The target is the IstB-like ATP-binding domain-containing protein from Streptosporangiaceae.

Target sequence: MTDDPNGLAEWHAERRRKRVADFHARRPVRLRTSGQLHPDIAEWGSRLFDHTAGNLILLGPTGTGKSWSTWEVMERTLKAGYMGEIAMRSQAEWQEIVGPPADREGLAKMRDVDVLALDDFGTFRAEEWQRELLLPVIDARWANGRPTIITTNLPELGERLGPRIASRLADNATAVALGGPDLRAGR

Starting binder sequence: MSALQIRIYIDDGQLVIEVKNDKVRVKARRRPDGTYRVKVRDDGKLVLDFTLDKDELNDFLIRMIAAMR

Modelled complex:
Amino acid sequence: MTDDPNGLAEWHAERRRKRVADFHARRPVRLRTSGQLHPDIAEWGSRLFDHTAGNLILLGPTGTGKSWSTWEVMERTLKAGYMGEIAMRSQAEWQEIVGPPADREGLAKMRDVDVLALDDFGTFRAEEWQRELLLPVIDARWANGRPTIITTNLPELGERLGPRIASRLADNATAVALGGPDLRAGR
Amino acid sequence: MSALQIRIYIDDGQLVIEVKNDKVRVKARRRPDGTYRVKVRDDGKLVLDFTLDKDELNDFLIRMIAAMR
Repeated sequence: MTDDPNGLAEWHAERRRKRVADFHARRPVRLRTSGQLHPDIAEWGSRLFDHTAGNLILLGPTGTGKSWSTWEVMERTLKAGYMGEIAMRSQAEWQEIVGPPADREGLAKMRDVDVLALDDFGTFRAEEWQRELLLPVIDARWANGRPTIITTNLPELGERLGPRIASRLADNATAVALGGPDLRAGR
Repeated sequence: MSALQIRIYIDDGQLVIEVKNDKVRVKARRRPDGTYRVKVRDDGKLVLDFTLDKDELNDFLIRMIAAMR
């Protein structure tokens, strides 16, 4: 057994357990089911550890497990020891942050967090002023290699959020199409 | 396994969505009436050329991305 003279290894293990527990506590109850994570999504999650993950775009009809997969990959990544900060934002949450009035601290967190997940991004018609608030966030994340996960429909992403935001999110992204039976209870 | 790439841009005033890997390219161009002209090329050869509305395009792209992975 390796000695742990100041309790440092145990301190790190306990901190990891707390991060996982806090993340799980925020995870919607209906999305806490077990299931099989798409292998391309799991591989994307592994690339977070060496900072080579790009954005992740999840596609597919309602009920195909896009939200489940987003929460699952991040929870598994935290369990594996990922130390980056993660922000998960539902459509209602990121719309509230954009405003009006704009929540500048919320926008700054979306800009700066290590991994950002945006649910149903691009399925709401964005006014031009909303796009002007979102573009600096997305652009800064793109410029600094900070991965963003989105669940979306590609035509709506382009039409509703405009080509600049859509281009930044699509650049070097991993795209995964989910289909088949309802995955809310796993596979 | 070839990497799948997505590009979304404006060309000649029209929104374009392109999905491609080493073998297959799908290009969807938005027309003024809101429909999309969709062309699929396999090793450069045009194999499909049709028009879809937005919802049909979304479903088609999901199926193509799943098939092209």

All structures and effects on binding described here are computed predictions, and none has been measured.

What happens when the starting binder receives L57H and I65N, both in its helix? Predicted affinity is much lower. In the starting design, binder Leu57 rests against target Pro155 and binder Ile65 against target Ala177. With polar side chains at both positions, the binder has no reliable placement on the target. Losing these nonpolar contacts is a plausible cause, though the trial cannot separate the two mutations.

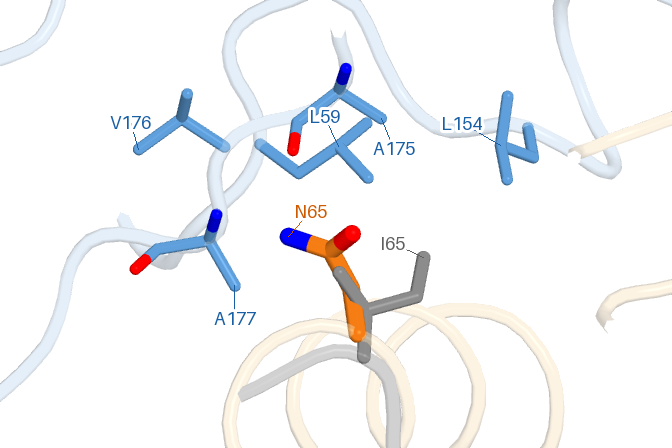
I65N, overlaid on the earlier pose near target Leu59 and Ala175 to Ala177, with the old side chain gray, the new one orange and target residues blue. Each close-up shows one of several predicted models, with close polar atoms joined by dashes; the discussion ignores those that don't recur across predictions.

How does L57Q alone compare with the starting design? It is predicted to destabilize the complex severely. Where leucine lay against target Pro155, glutamine brings a polar amide, and the model no longer settles on a binding mode. A proline ring offers that amide no hydrogen-bonding partner, so leucine probably suits it better.

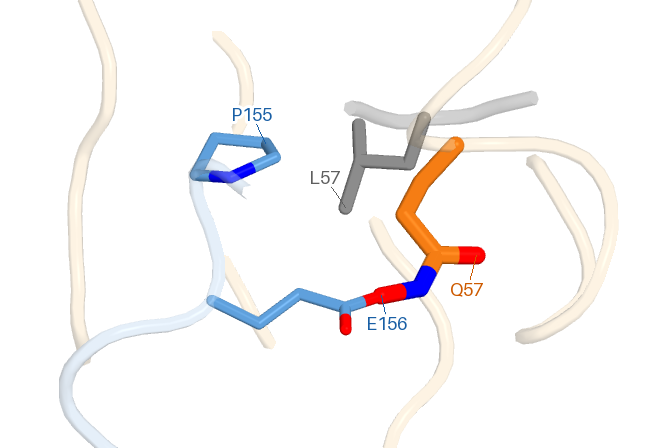
L57Q beside target Pro155 and Glu156.

What do I6P, in the binder's first strand, and N58D, in its helix, do together? They lower predicted affinity sharply. Binder Ile6 touches target Leu154 and Ala170, while binder Asn58 hydrogen-bonds to target Asn153 and lies against Pro155. The variant's position is uncertain. Proline removes a backbone hydrogen-bond donor from a strand, and aspartate adds negative charge near an acidic target helix, so either could be responsible.

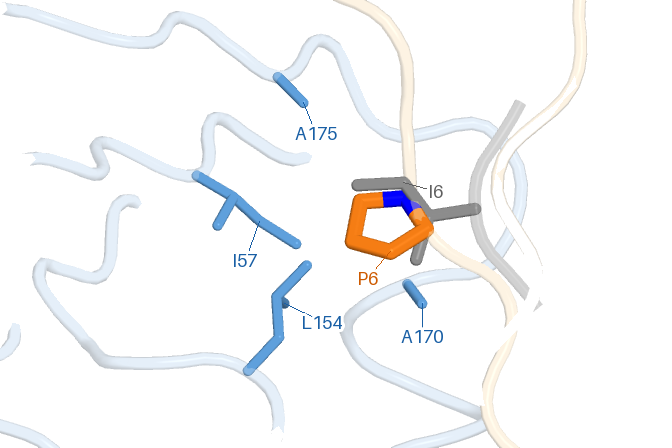
I6P, overlaid on the earlier pose near target Leu154, Ala170 and Ala175.

What is the effect of I65K in the binder's helix? The complex is predicted to be far less stable, so the starting design remains the best so far. Isoleucine's contact with target Ala177 gives way to an unresolved pose. The likely reason is that a long, charged side chain is a poor match for this nonpolar stretch of target strand.

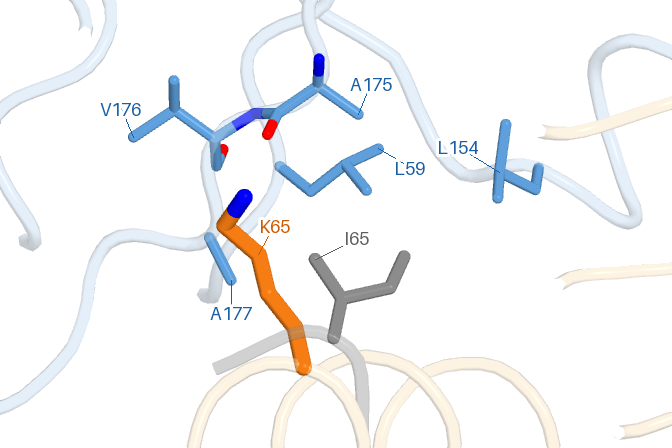
I65K, overlaid on the earlier pose near target Leu59, Leu154 and Ala175 to Ala177.

How does the binder fare with K39R in its fourth strand and A67R in its helix? Predicted affinity is higher, and this becomes the best design so far. Neither position makes a lasting contact with the target before or after, and the hydrogen bond from binder Asn58 to target Asn153 disappears. The contacts do not explain the gain, and it cannot be assigned to either arginine.

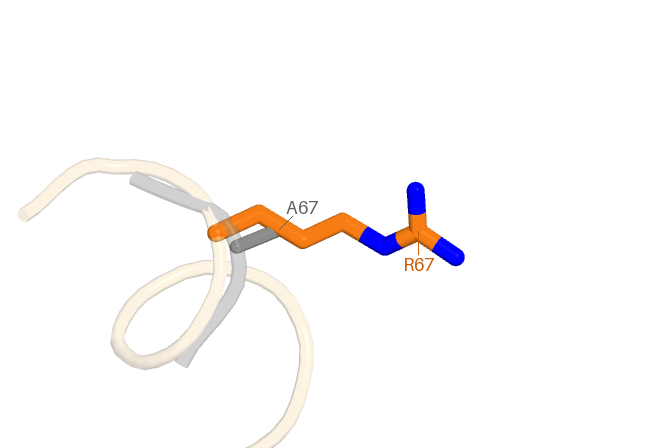
A67R, with no target residue close enough to be drawn.

What follows from adding I10S, in the binder's first strand, and L61Q, in its helix? The pair is predicted to destabilize the complex greatly. Binder Ile10 covers target Pro163, and binder Leu61 sits against target Leu154 and Pro155. After the mutations, no dependable pose emerges. Both put polar groups where hydrocarbon met hydrocarbon, which probably costs favorable burial, but their separate effects are unknown.

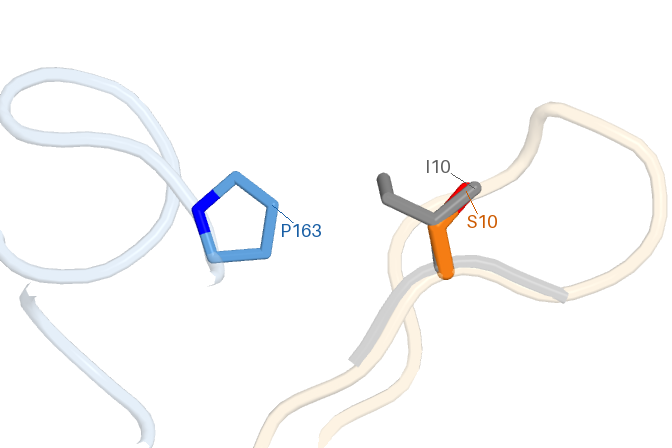
I10S, overlaid on the earlier pose near target Pro163.

What does I62F, in the binder's helix, do to the best design so far? Predicted affinity falls steeply. Isoleucine touches only target Gly60, whereas phenylalanine spreads across target Leu59, Gly60, Pro61, Ala177, Leu178 and Gly180. Touching more of the target is no guarantee of a better fit. The rigid ring may be awkward to accommodate beside this loop, although the contacts alone do not show why.

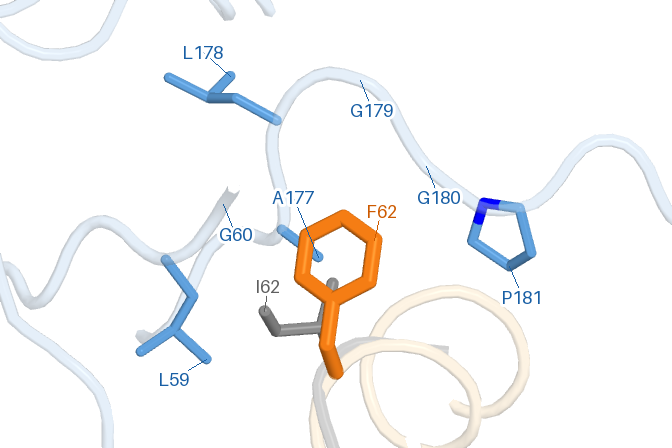
I62F among target Leu59, Gly60 and Ala177 to Pro181.

And if the same position takes proline, in I62P? Predicted affinity is lower than in the best design so far, though the drop is smaller than with phenylalanine. The contact shifts from target Gly60 to Leu59. Elsewhere, binder Ile17 gains a contact with target Leu154, and binder Tyr36 with target Pro155. These evidently do not compensate, perhaps because proline strains the helix and leaves Gly60 uncovered.

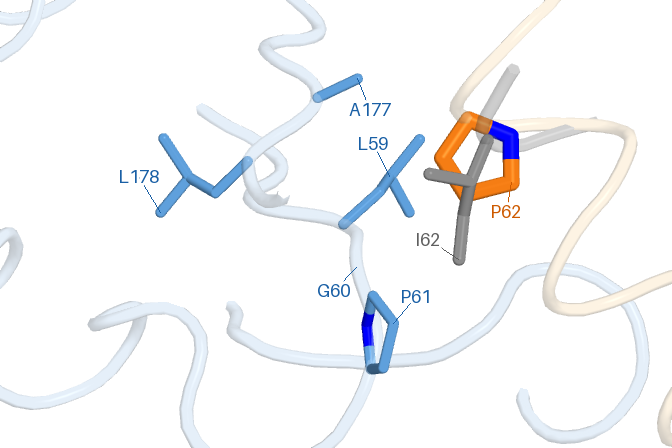
I62P near target Leu59, Gly60, Pro61, Ala177 and Leu178.

How does L57M, in the binder's helix, turn out? It is predicted to destabilize the complex strongly. Leucine's contact with target Pro155 is replaced by no well-defined interface. Methionine is nonpolar, yet it fares poorly just as glutamine does. This suggests that the position depends on leucine's compact, branched shape as well as its hydrophobicity.

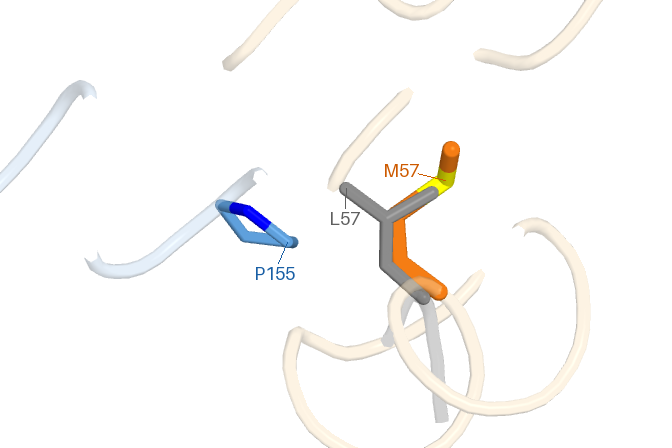
L57M beside target Pro155.

What about F50K, in the binder's fifth strand? This mutation is predicted to stabilize the complex, and it joins Arg39 and Arg67 in the best design so far. Neither phenylalanine nor lysine here stays in touch with the target, so the benefit appears indirect. An effect on the binder's fold or overall charge is possible, but unproven.

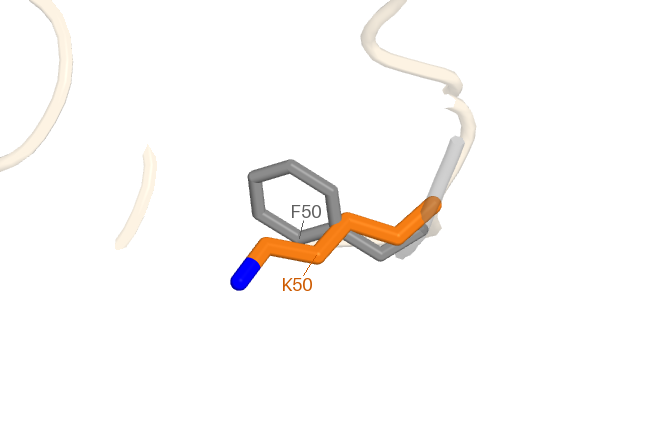
F50K, with no target residue near enough to be drawn.

What happens when I6Y and R30S in the binder's strands, I62Y in its helix and R69N at its tip come together? Predicted affinity is far lower. Beforehand, binder Ile6 contacts target Leu154, Ala170 and Ala175, and binder Ile62 meets target Gly60. Binder Arg30 and Arg69 form salt bridges with target Glu159 and Asp40, respectively. The variant cannot be placed with confidence. It removes the charges behind those bridges and adds two bulky rings, so no single cause stands out, though Tyr62 recalls the result with phenylalanine.

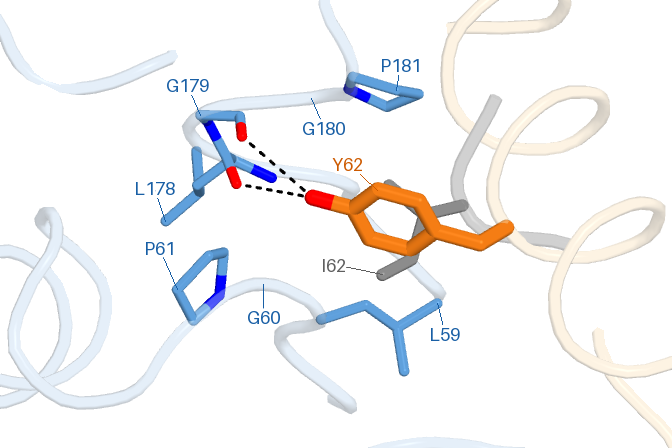
I62Y near target Leu59 to Pro61 and Leu178 to Pro181.

What is the result of L61F in the binder's helix? The complex is predicted to be less stable, and the mutation is not kept. Leucine touches both target Leu154 and Pro155, but phenylalanine keeps only Leu154. Binder Ile17 picks up a contact with Leu154, and binder Asn58 regains its hydrogen bond to target Asn153, without making up the difference. The flat ring probably follows this surface less well than leucine does.

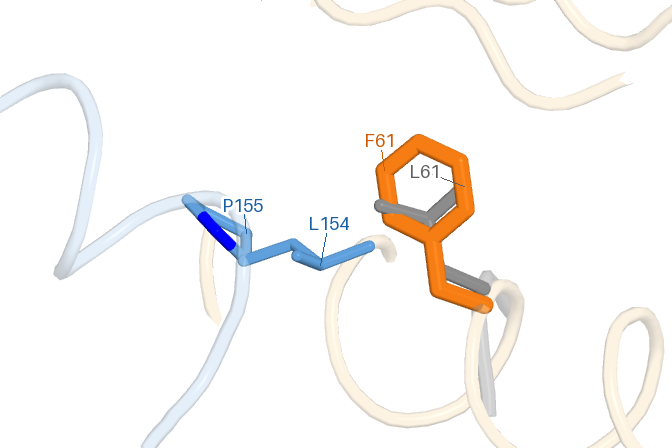
L61F beside target Leu154 and Pro155.

How do I6V, I10V and V19L in the binder's strands perform together with I65V in its helix? Predicted affinity rises, and all four enter the best design so far. Binder Val6 keeps target Leu154 and Ala170 but gives up Ala175, and Val10 still meets target Pro163. Binder Leu19 just grazes target Leu154, where valine made no regular contact. Binder Val65 retains isoleucine's contacts with target Ala175 and Ala177 and adds Leu59 and Val176. Slightly smaller nonpolar side chains may let the surfaces sit closer, but no one mutation can be credited.

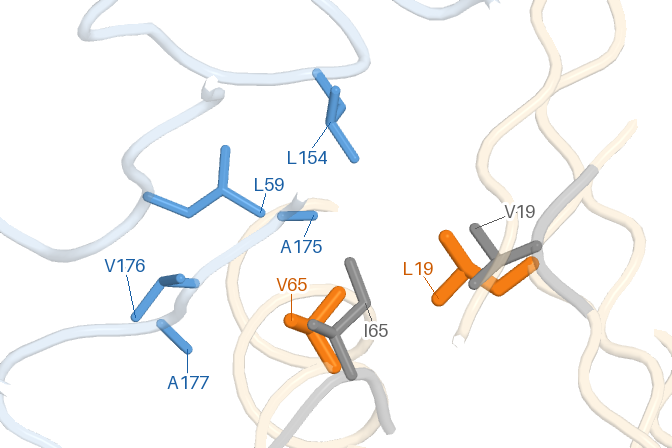
I65V and V19L near target Leu59, Leu154 and Ala175 to Ala177.

What do V6L, in the binder's first strand, and N58W, in its helix, do to that design? A large loss of affinity is predicted. Binder Val6 lies against target Leu154 and Ala170, and binder Asn58 against target Asn153 and Pro155. With both enlarged, the binding mode becomes unclear. Crowding at either site could be the reason, and leucine also favors strands less than valine does.

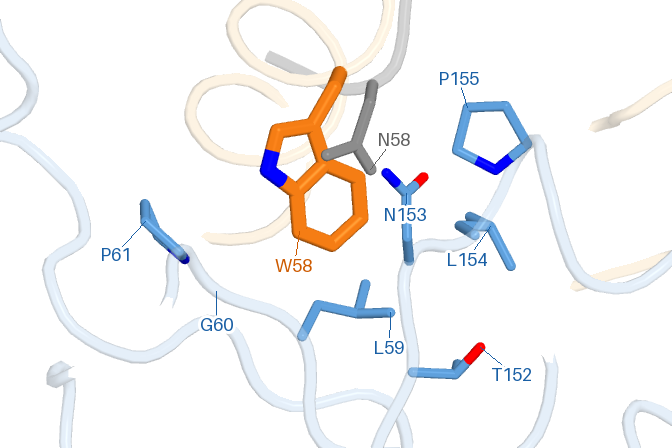
N58W near target Leu59 to Pro61 and Thr152 to Pro155.

How does the binder respond to Y36E in its fourth strand and I62T in its helix? The two are predicted to destabilize the complex heavily, and neither is carried forward. Binder Tyr36 hydrogen-bonds to target Glu159 and binder Ile62 touches target Gly60, while the variant finds no convincing pose. Glutamate would be expected to repel Glu159, and threonine offers Gly60 less nonpolar surface, so either or both may contribute.

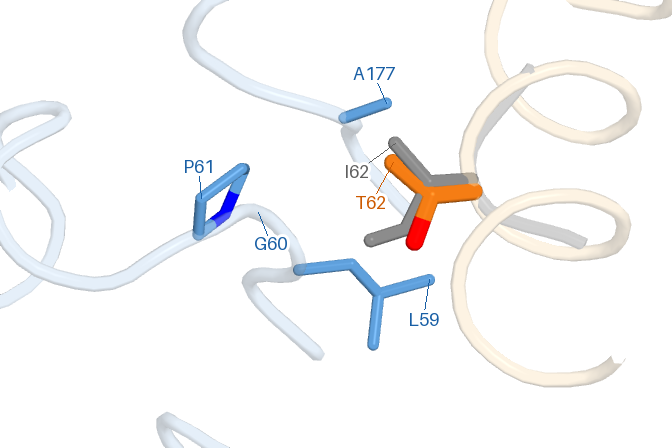
I62T, overlaid on the earlier pose near target Leu59, Gly60, Pro61 and Ala177.

The best design overall carries I6V, I10V, V19L, K39R, F50K, I65V and A67R. Its predicted affinity is much higher than that of the starting design, and its interface is modelled with confidence.

Final binder sequence: MSALQVRIYVDDGQLVIELKNDKVRVKARRRPDGTYRVRVRDDGKLVLDKTLDKDELNDFLIRMVARMR

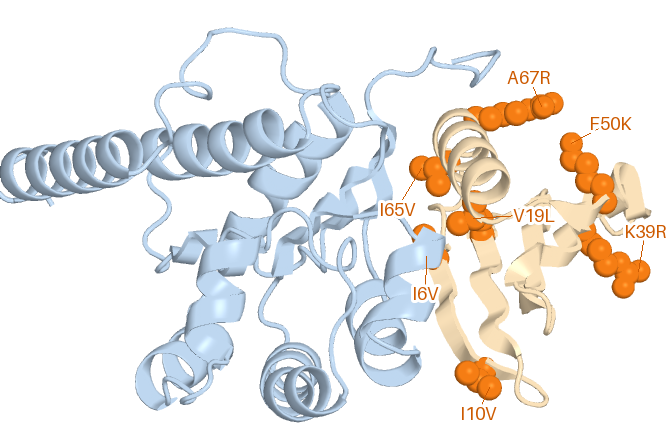
The final complex, with the target pale blue, the binder pale orange and side chains that differ from the start as orange spheres.

For this target, the predictions favor closely fitted aliphatic side chains. Binder Leu57 and Leu61 cover the patch formed by target Leu154 and Pro155, helped by Ile17 and Asn58. Binder Ile62 meets target Gly60, and Val65 lies on target Leu59 and Ala175 to Ala177. From the binder's first strand, Val6, Ile8 and Val10 cover target Ala170, Ala166 and Pro163, while Leu15 on the next strand rests on target Gly158 and Glu159.

Around these contacts, the favored design answers the target's acidic residues with positive charges and hydrogen-bond donors. Binder Arg30, Tyr36 and Lys54 engage target Glu159, with Lys54 also pairing with Glu156 despite the nearby target Arg160. Binder Arg69 bridges to target Asp40 and hydrogen-bonds to the backbone of Ala175. None of these binder residues is tested alone. Away from the interface, the predictions also favor Lys50 and the pair Arg39 and Arg67.

The clearest things to avoid in the binder, judging by single mutations, are glutamine or methionine at 57, phenylalanine at 61, phenylalanine or proline at 62, and lysine at 65. The combined mutations caution, less firmly, against polar residues at the other nonpolar contacts, larger side chains at 6 and 58, and negative charge facing target Glu159.